The target is an Hpt domain-containing protein from an Arthrobacter species. Its site is largely helical, with hydrophobic side chains lying among charged ones.

Target sequence: MTVASAENRRFVDAAVLQAFENEIGDPVIAREFVRDFVGVWADRYEKLATAVARRDRAAALDAVLSIKITSLMLGAALLAELASDLEDLIRQSDMDGAIAGMPHLLLCGNQTVEVLRNEQL

The binder is a 67-residue minibinder with two helices joined by a loop.

Starting sequence: KEREERRKRKLEKKMRIFKYAQKILEKNLDEEEEEEDEDDEDEEEEKEKLKIIRLDFLLFIFIRLAQ

The two are predicted to dock like this:
């Protein structure tokens, strides 16, 4: 895939990320939060995957909301959408559906953090 | 102590991240629980669970910011 203009698809919405940075008012602190998001992604995914695999609805809901809200804060709209889809399944106690959705979440999250790493760090 | 003043300013900026996260979370909750004025005991229990989840999420954010 060429630079961001080729597909018009973005894993990170620059306008939303700019709004986050403006709200914080300190670019060093905002960048550190982005770096932390990138660095903990694997742990956040694993926390969710473990909760879903053991059918722990409360733990899964906690983990997926953490992913969803931080994704929304940084403009990771695709990741937030997938997290929201999983959240709905978990609230319905459809843990088989949640298990089925985990690989897609992982792929999207990996791509999202790669974009953040390359463009914001 | 000038270190205390610098630490205080840094904490204030990190609290802005907490407030923004809370704002996003509250907006998301309002869209899903628009019938909050109802006297539904099951709804109240679900709101308590969401409060606990919010506290864990905010603590995670605060711990990361403290580094």
């Amino acid at each position: 895939m060429t630079v961001a203009s080729a597909e018009n698809r973005r894993f990170v919405d620059a306008a939303v990320l700019q709004a986050f940075e403006n709200e914080i008012g300190d670019p060093v602190i905002a960048r550190e939060f982005v770096r932390d998001f990138v660095g903990v992604w694997a742990d956040r995914y694993e926390k969710l995957a473990t909760a879903v695999a053991r059918r722990d609805r409360a733990a899964a809901l906690d983990a997926v909301l953490s992913i969803k809200i931080t994704s929304l804060m940084l403009g990771a709209a695709l990741l937030a959408e997938l997290a929201s889809d999983l959240e709905d399944l978990i609230r319905q106690s459809d843990m088989d559906g949640a298990i089925a959705g985990m690989p897609h979440l992982l792929l999207c999250g990996n791509q999202t953090v790669e974009v953040l790493r390359n463009e914001q760090l | 102590k000038e270190r205390e003043e610098r630490r205080k300013r840094k904490l204030e900026k990190k609290m802005r991240i907490f407030k923004y996260a809370q704002k996003i979370l509250e907006k998301n909750l309002d869209e899903e629980e628009e019938e909050e004025d109802e006297d539904d005991e099951d709804e109240e229990e679900e709101k308590e669970k969401l409060k606990i989840i919010r506290l864990d999420f905010l603590l995670f954010i605060f711990i990361r910011l403290a580094q």

Every structure and effect described here is computed, and none has been confirmed by experiment. All mutations are in the binder, and each mutant is compared with the working design, the best so far. Initially this is the starting sequence, which has no reliably predicted placement on the target.

The first mutant has proline in place of Leu25 in helix 1, with phenylalanine in place of Leu50 and lysine in place of Phe57 in helix 2. It ranks lower. Neither version docks convincingly, so contacts offer no explanation, though proline generally disrupts helices.

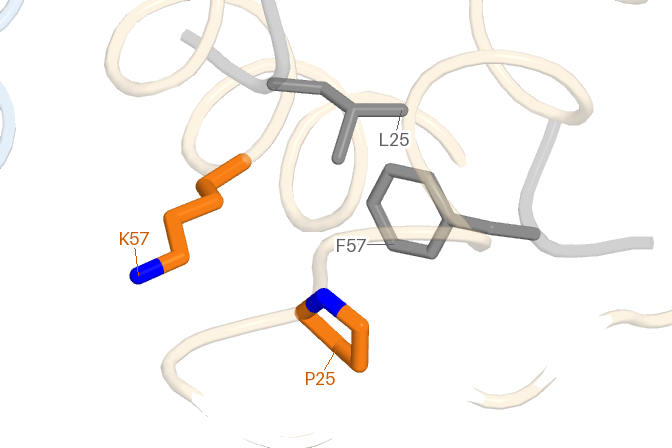
Lys57 and Pro25, with no target residue in range; close-ups show old side chains in gray, new ones in orange and target residues in blue. Only one of the repeated predictions is pictured each time, with dashes for its possible hydrogen bonds; the text follows the consensus of the predictions, so the two can differ.

Glutamate in place of Arg9 (helix 1), with leucine in place of Ile53 (helix 2), is predicted to be neutral. The binder's position stays uncertain, and the starting sequence is retained.

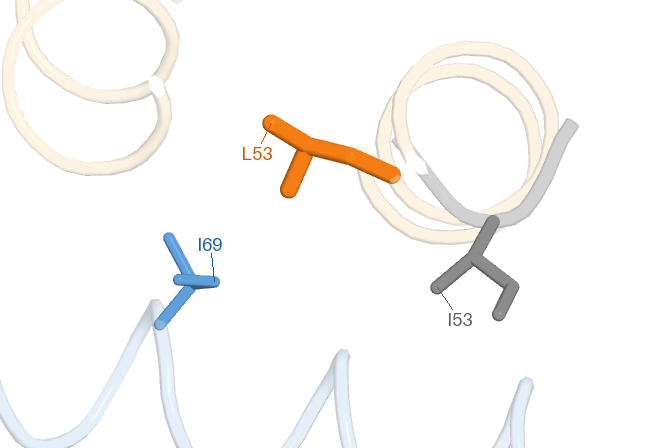
Leucine in place of Ile53, with target Ile69.

Glutamine in place of Glu35 leaves the ranking about level. Removing this loop charge yields no dependable binding mode, and the mutation is set aside.

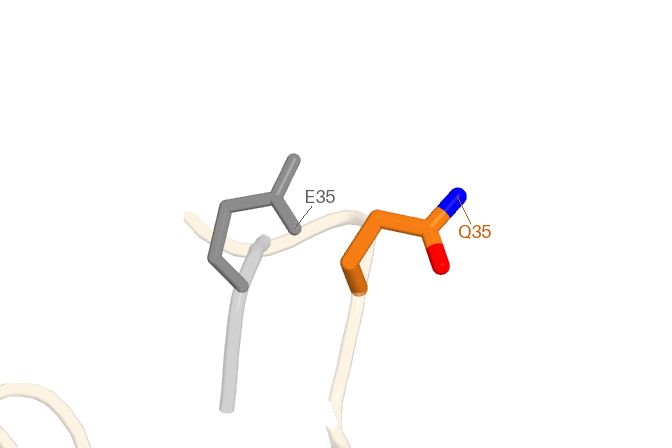
Glutamine in place of Glu35, with no target residue nearby.

Arginine in place of Lys13 and valine in place of Ala21, both in helix 1, are together disfavored by the calculation. Both side chains grow, but without a trustworthy complex, crowding is only a guess.

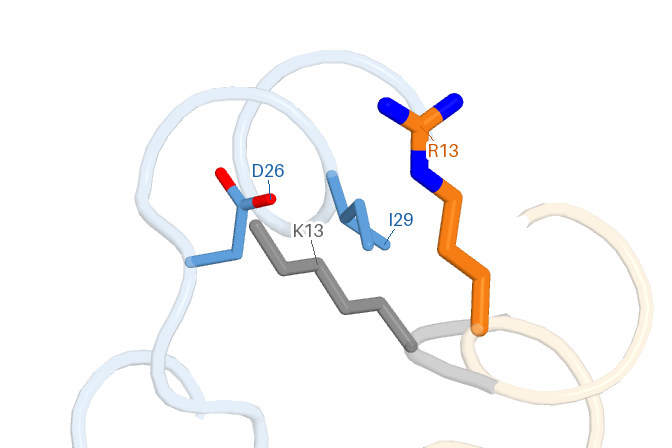
Arginine in place of Lys13, with target Asp26 and Ile29.

With alanine in place of Lys13 and threonine in place of Glu46, the predicted effect is positive. A well-defined complex appears, with Ala13 against target Asp26 and Ile29, while Thr46 in helix 2 makes no lasting contact. A small side chain may let helix 1 approach more closely than lysine or arginine would, although neither mutation is tested alone. This becomes the working design.

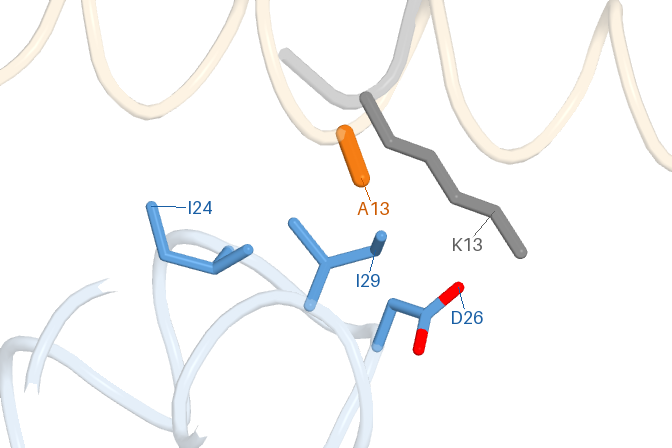
Alanine in place of Lys13, with target Ile24, Asp26 and Ile29.

Glutamate in place of Lys10 in helix 1, plus isoleucine in place of Glu32 and glutamine in place of Glu35 in the loop, is predicted to be tolerated, without gain. Position 10 still rests on target Ile29, Ile32 newly reaches target Arg91, and position 35 stays free. None is kept.

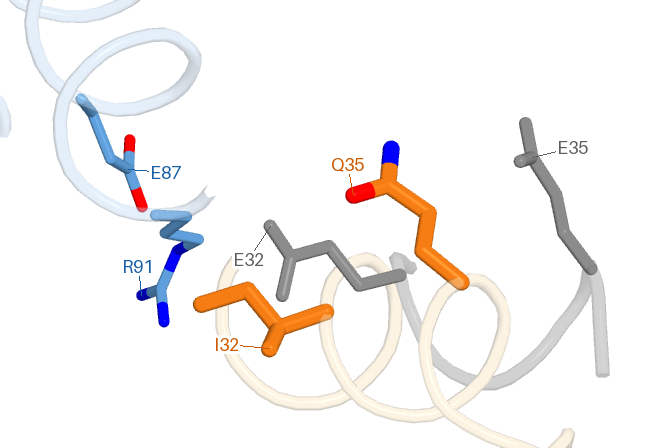
Ile32 and Gln35, with target Glu87 and Arg91.

On its own in this background, glutamine in place of Glu35 is predicted to be neutral. Neither residue engages the target. A salt bridge appears between binder Lys23 and target Glu23, but the working design stands.

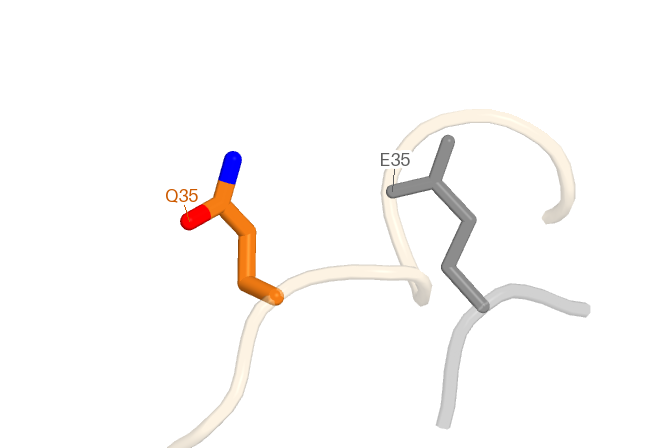
Glutamine in place of Glu35, with no target residue close by.

The next mutant has methionine in place of Arg16, phenylalanine in place of Tyr20 and methionine in place of Leu65, and it ranks lower. In the working design, helix 1 sets Arg16 against target Ile24 and Tyr20 against target Phe20, Glu23 and Met73, while helix 2 sets Leu65 against target Phe33. The mutant no longer docks reliably. Losing the tyrosine hydroxyl could matter, but so could either methionine.

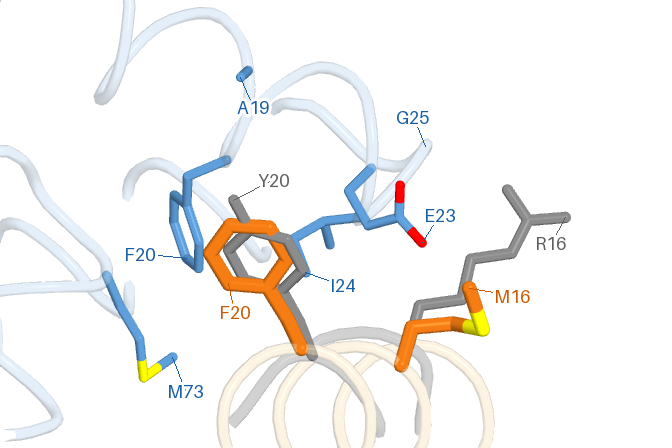
Binder Phe20 and Met16, with target Ala19, Phe20, Glu23, Ile24, Gly25 and Met73.

Alanine in place of Leu50 makes little predicted difference and is not adopted. This helix 2 position has no persistent target contact either way, so trimming it presumably sacrifices no interface packing.

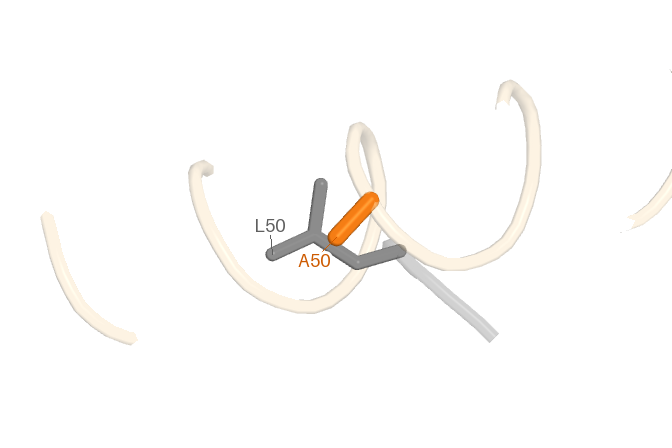
Alanine in place of Leu50, with no target residue in range.

A mutant with glutamine in place of Glu35, arginine in place of Glu38 and arginine in place of Asp56 is favored by the calculation and becomes the working design. The two loop positions stay off the target, but Arg56 in helix 2 forms a salt bridge with target Asp62, which aspartate did not contact. Elsewhere, binder Arg64 pairs with target Asp36, binder Arg16 hydrogen-bonds to the backbone of target Glu23, and binder Asn28 meets target Ile69, while binder Leu65 leaves target Phe33. Better charge matching is a plausible cause, though the three mutations share the credit.

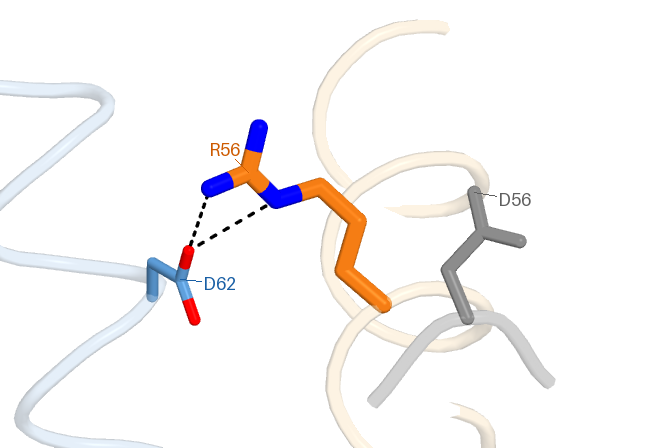
Arginine in place of Asp56, with target Asp62.

Histidine in place of Lys10, glutamate in place of Tyr20 and glutamate in place of Arg56 are together predicted to be severely deleterious. The binder loses its defined placement. Lys10 lay on target Ile29, Tyr20 on a partly hydrophobic patch, and Arg56 paired with target Asp62. The new glutamates would face target Glu23 and Asp62, so repulsion may contribute.

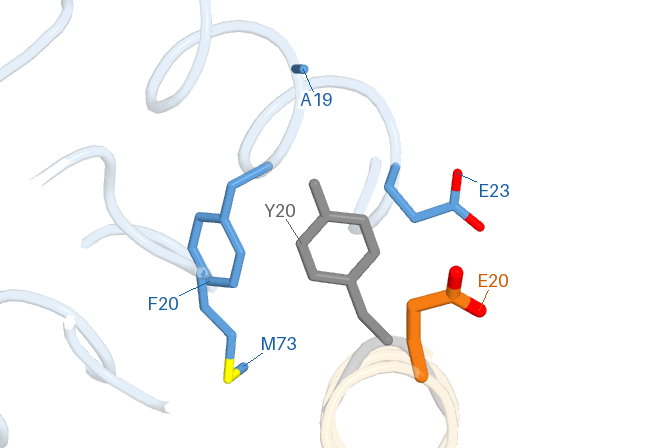
Glutamate in place of Tyr20, overlaid on the earlier pose, with target Ala19, Phe20, Glu23 and Met73.

Glutamate in place of Lys10, now alone, is predicted to be advantageous and is carried forward. Both side chains lie against target Ile29, so the contacts do not explain the gain. The same mutation belonged to a neutral mutant earlier, which suggests that context matters.

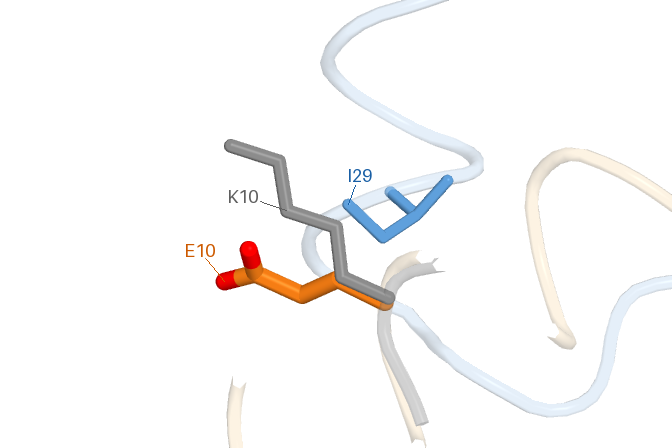
Glutamate in place of Lys10, with target Ile29.

Combining glutamate in place of Lys27, valine in place of Asn28 and leucine in place of Ile61 is predicted to be neutral. In helix 1, position 27 remains free, while Val28 leans on target Lys68 but gives up asparagine's hydrogen bond to it and the contact with target Ile69. In helix 2, Leu61 only grazes target Phe33, where isoleucine packed. Other packing is lost too, so the contacts hardly explain the level result. The working design is unchanged.

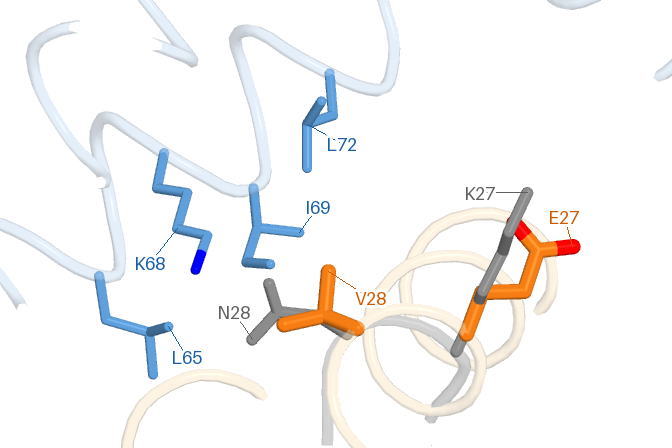
Val28 and Glu27, with target Leu65, Lys68, Ile69 and Leu72.

Lysine in place of Tyr20 ranks far lower. The ring's packing on target Phe20, Glu23 and Met73 is gone, along with any reliable docking. Lysine might have paired with Glu23, yet mutants carrying either charge here fare badly, suggesting that the patch needs the broad ring. Even the phenylalanine mutant ranked lower, though it carried other mutations.

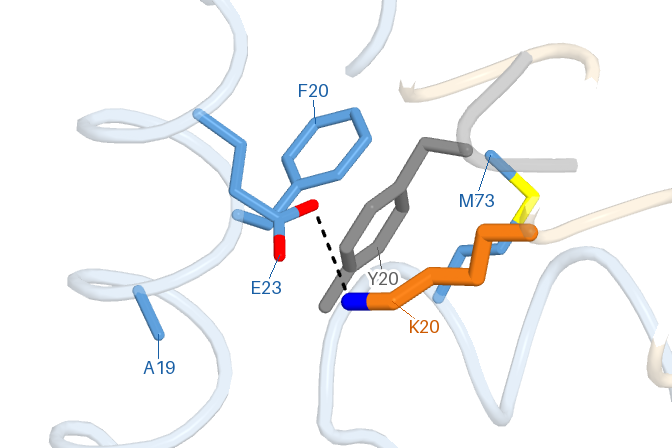
Lysine in place of Tyr20, with target Ala19, Phe20, Glu23 and Met73.

Arginine in place of Lys51 is predicted to be beneficial and joins the working design. Neither side chain at this helix 2 position holds a target contact, and binder residues 53, 57 and 61 each lose one, so the gain has no evident structural explanation.

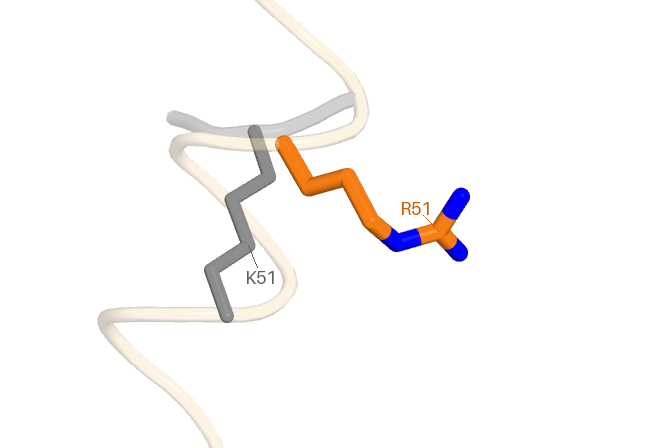
Arginine in place of Lys51, with no target residue nearby.

For aspartate in place of Arg64 in helix 2 and glycine in place of Gln67 at the chain's end, the predicted effect is strongly negative. Arg64 packed on target Asp36 and formed a salt bridge with it, whereas Asp64 pairs with target Arg44. Gly67 loses glutamine's faint contact with Asp36. Helix 1 also loses packing on target Asp26, Ile29 and Leu65, suggesting that the new charge pair comes with a poorer overall fit.

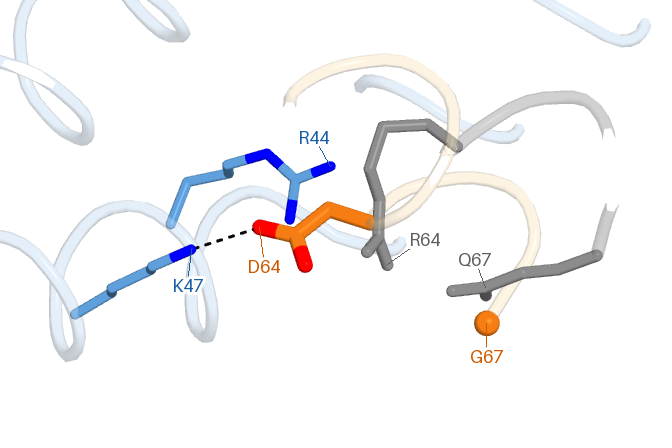
Asp64 and Gly67, with target Arg44 and Lys47.

Valine in place of Ile24, valine in place of Asn28 and alanine in place of Ile53 are together predicted to be damaging. In helix 1, Val24 keeps the contacts with target Ile69, Leu72 and Met73, and Val28 adds target Lys68 to Ile69. In helix 2, position 53 moves from target Leu65 to Asp62. New contacts form at binder positions 46, 49 and 50, while binder Phe60 leaves target Ser66 and binder Leu65 leaves target Phe33. Smaller side chains may fill the hydrophobic surface less well, but no single mutation is isolated.

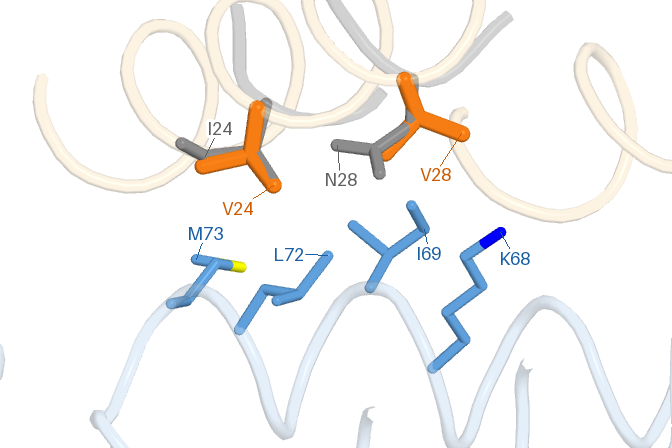
Binder Val24 and Val28, with target Lys68, Ile69, Leu72 and Met73.

The best design overall is therefore the one that gained Arg51, also carrying Glu10, Ala13, Gln35, Arg38, Thr46 and Arg56. It ranks far above the start and has a confidently predicted interface.

Final sequence: KEREERRKRELEAKMRIFKYAQKILEKNLDEEEEQEDRDDEDEEETKEKLRIIRLRFLLFIFIRLAQ

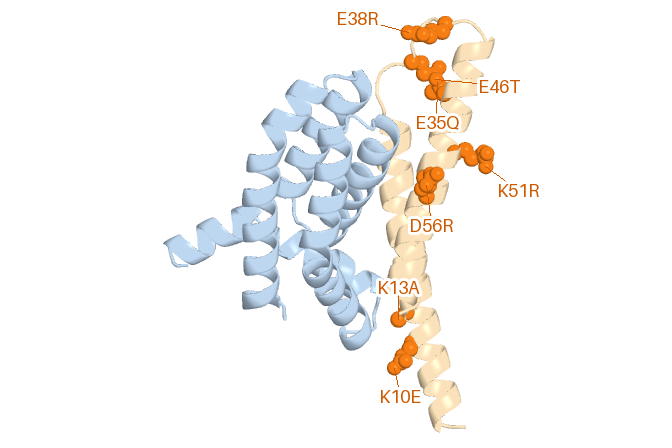
The final complex, with the target in pale blue, the binder in pale orange and side chains that differ from the start as orange spheres.

For this target, the predictions favor hydrophobic packing from both helices, edged by matched charges. The clearest requirement is binder Tyr20, against target Phe20, Glu23 and Met73. Around it, binder Ile17, Ala21, Ile24 and Leu25 cover target Phe20, Ile24, Phe33, Leu65, Ile69, Leu72 and Met73, though none is tested alone. Small Ala13 appears to suit target Asp26 and Ile29, and binder Arg16 hydrogen-bonds to the backbone of target Ile24.

In helix 2, binder Ile53, Phe57, Phe60 and Leu65 supply bulky nonpolar side chains against target Leu65, Ser66, Ile69, Arg44 and Phe33. Arginine appears to suit binder positions 56 and 64, facing target Asp62 and Asp36, although only Arg64 retains a salt bridge in the final model. Glu10 and Arg51 are favored for reasons the contacts leave open. The calculations argue against a charge at binder position 20 and, less directly, against acidic residues at 56 and 64 or shrinking the isoleucines at 24 and 53.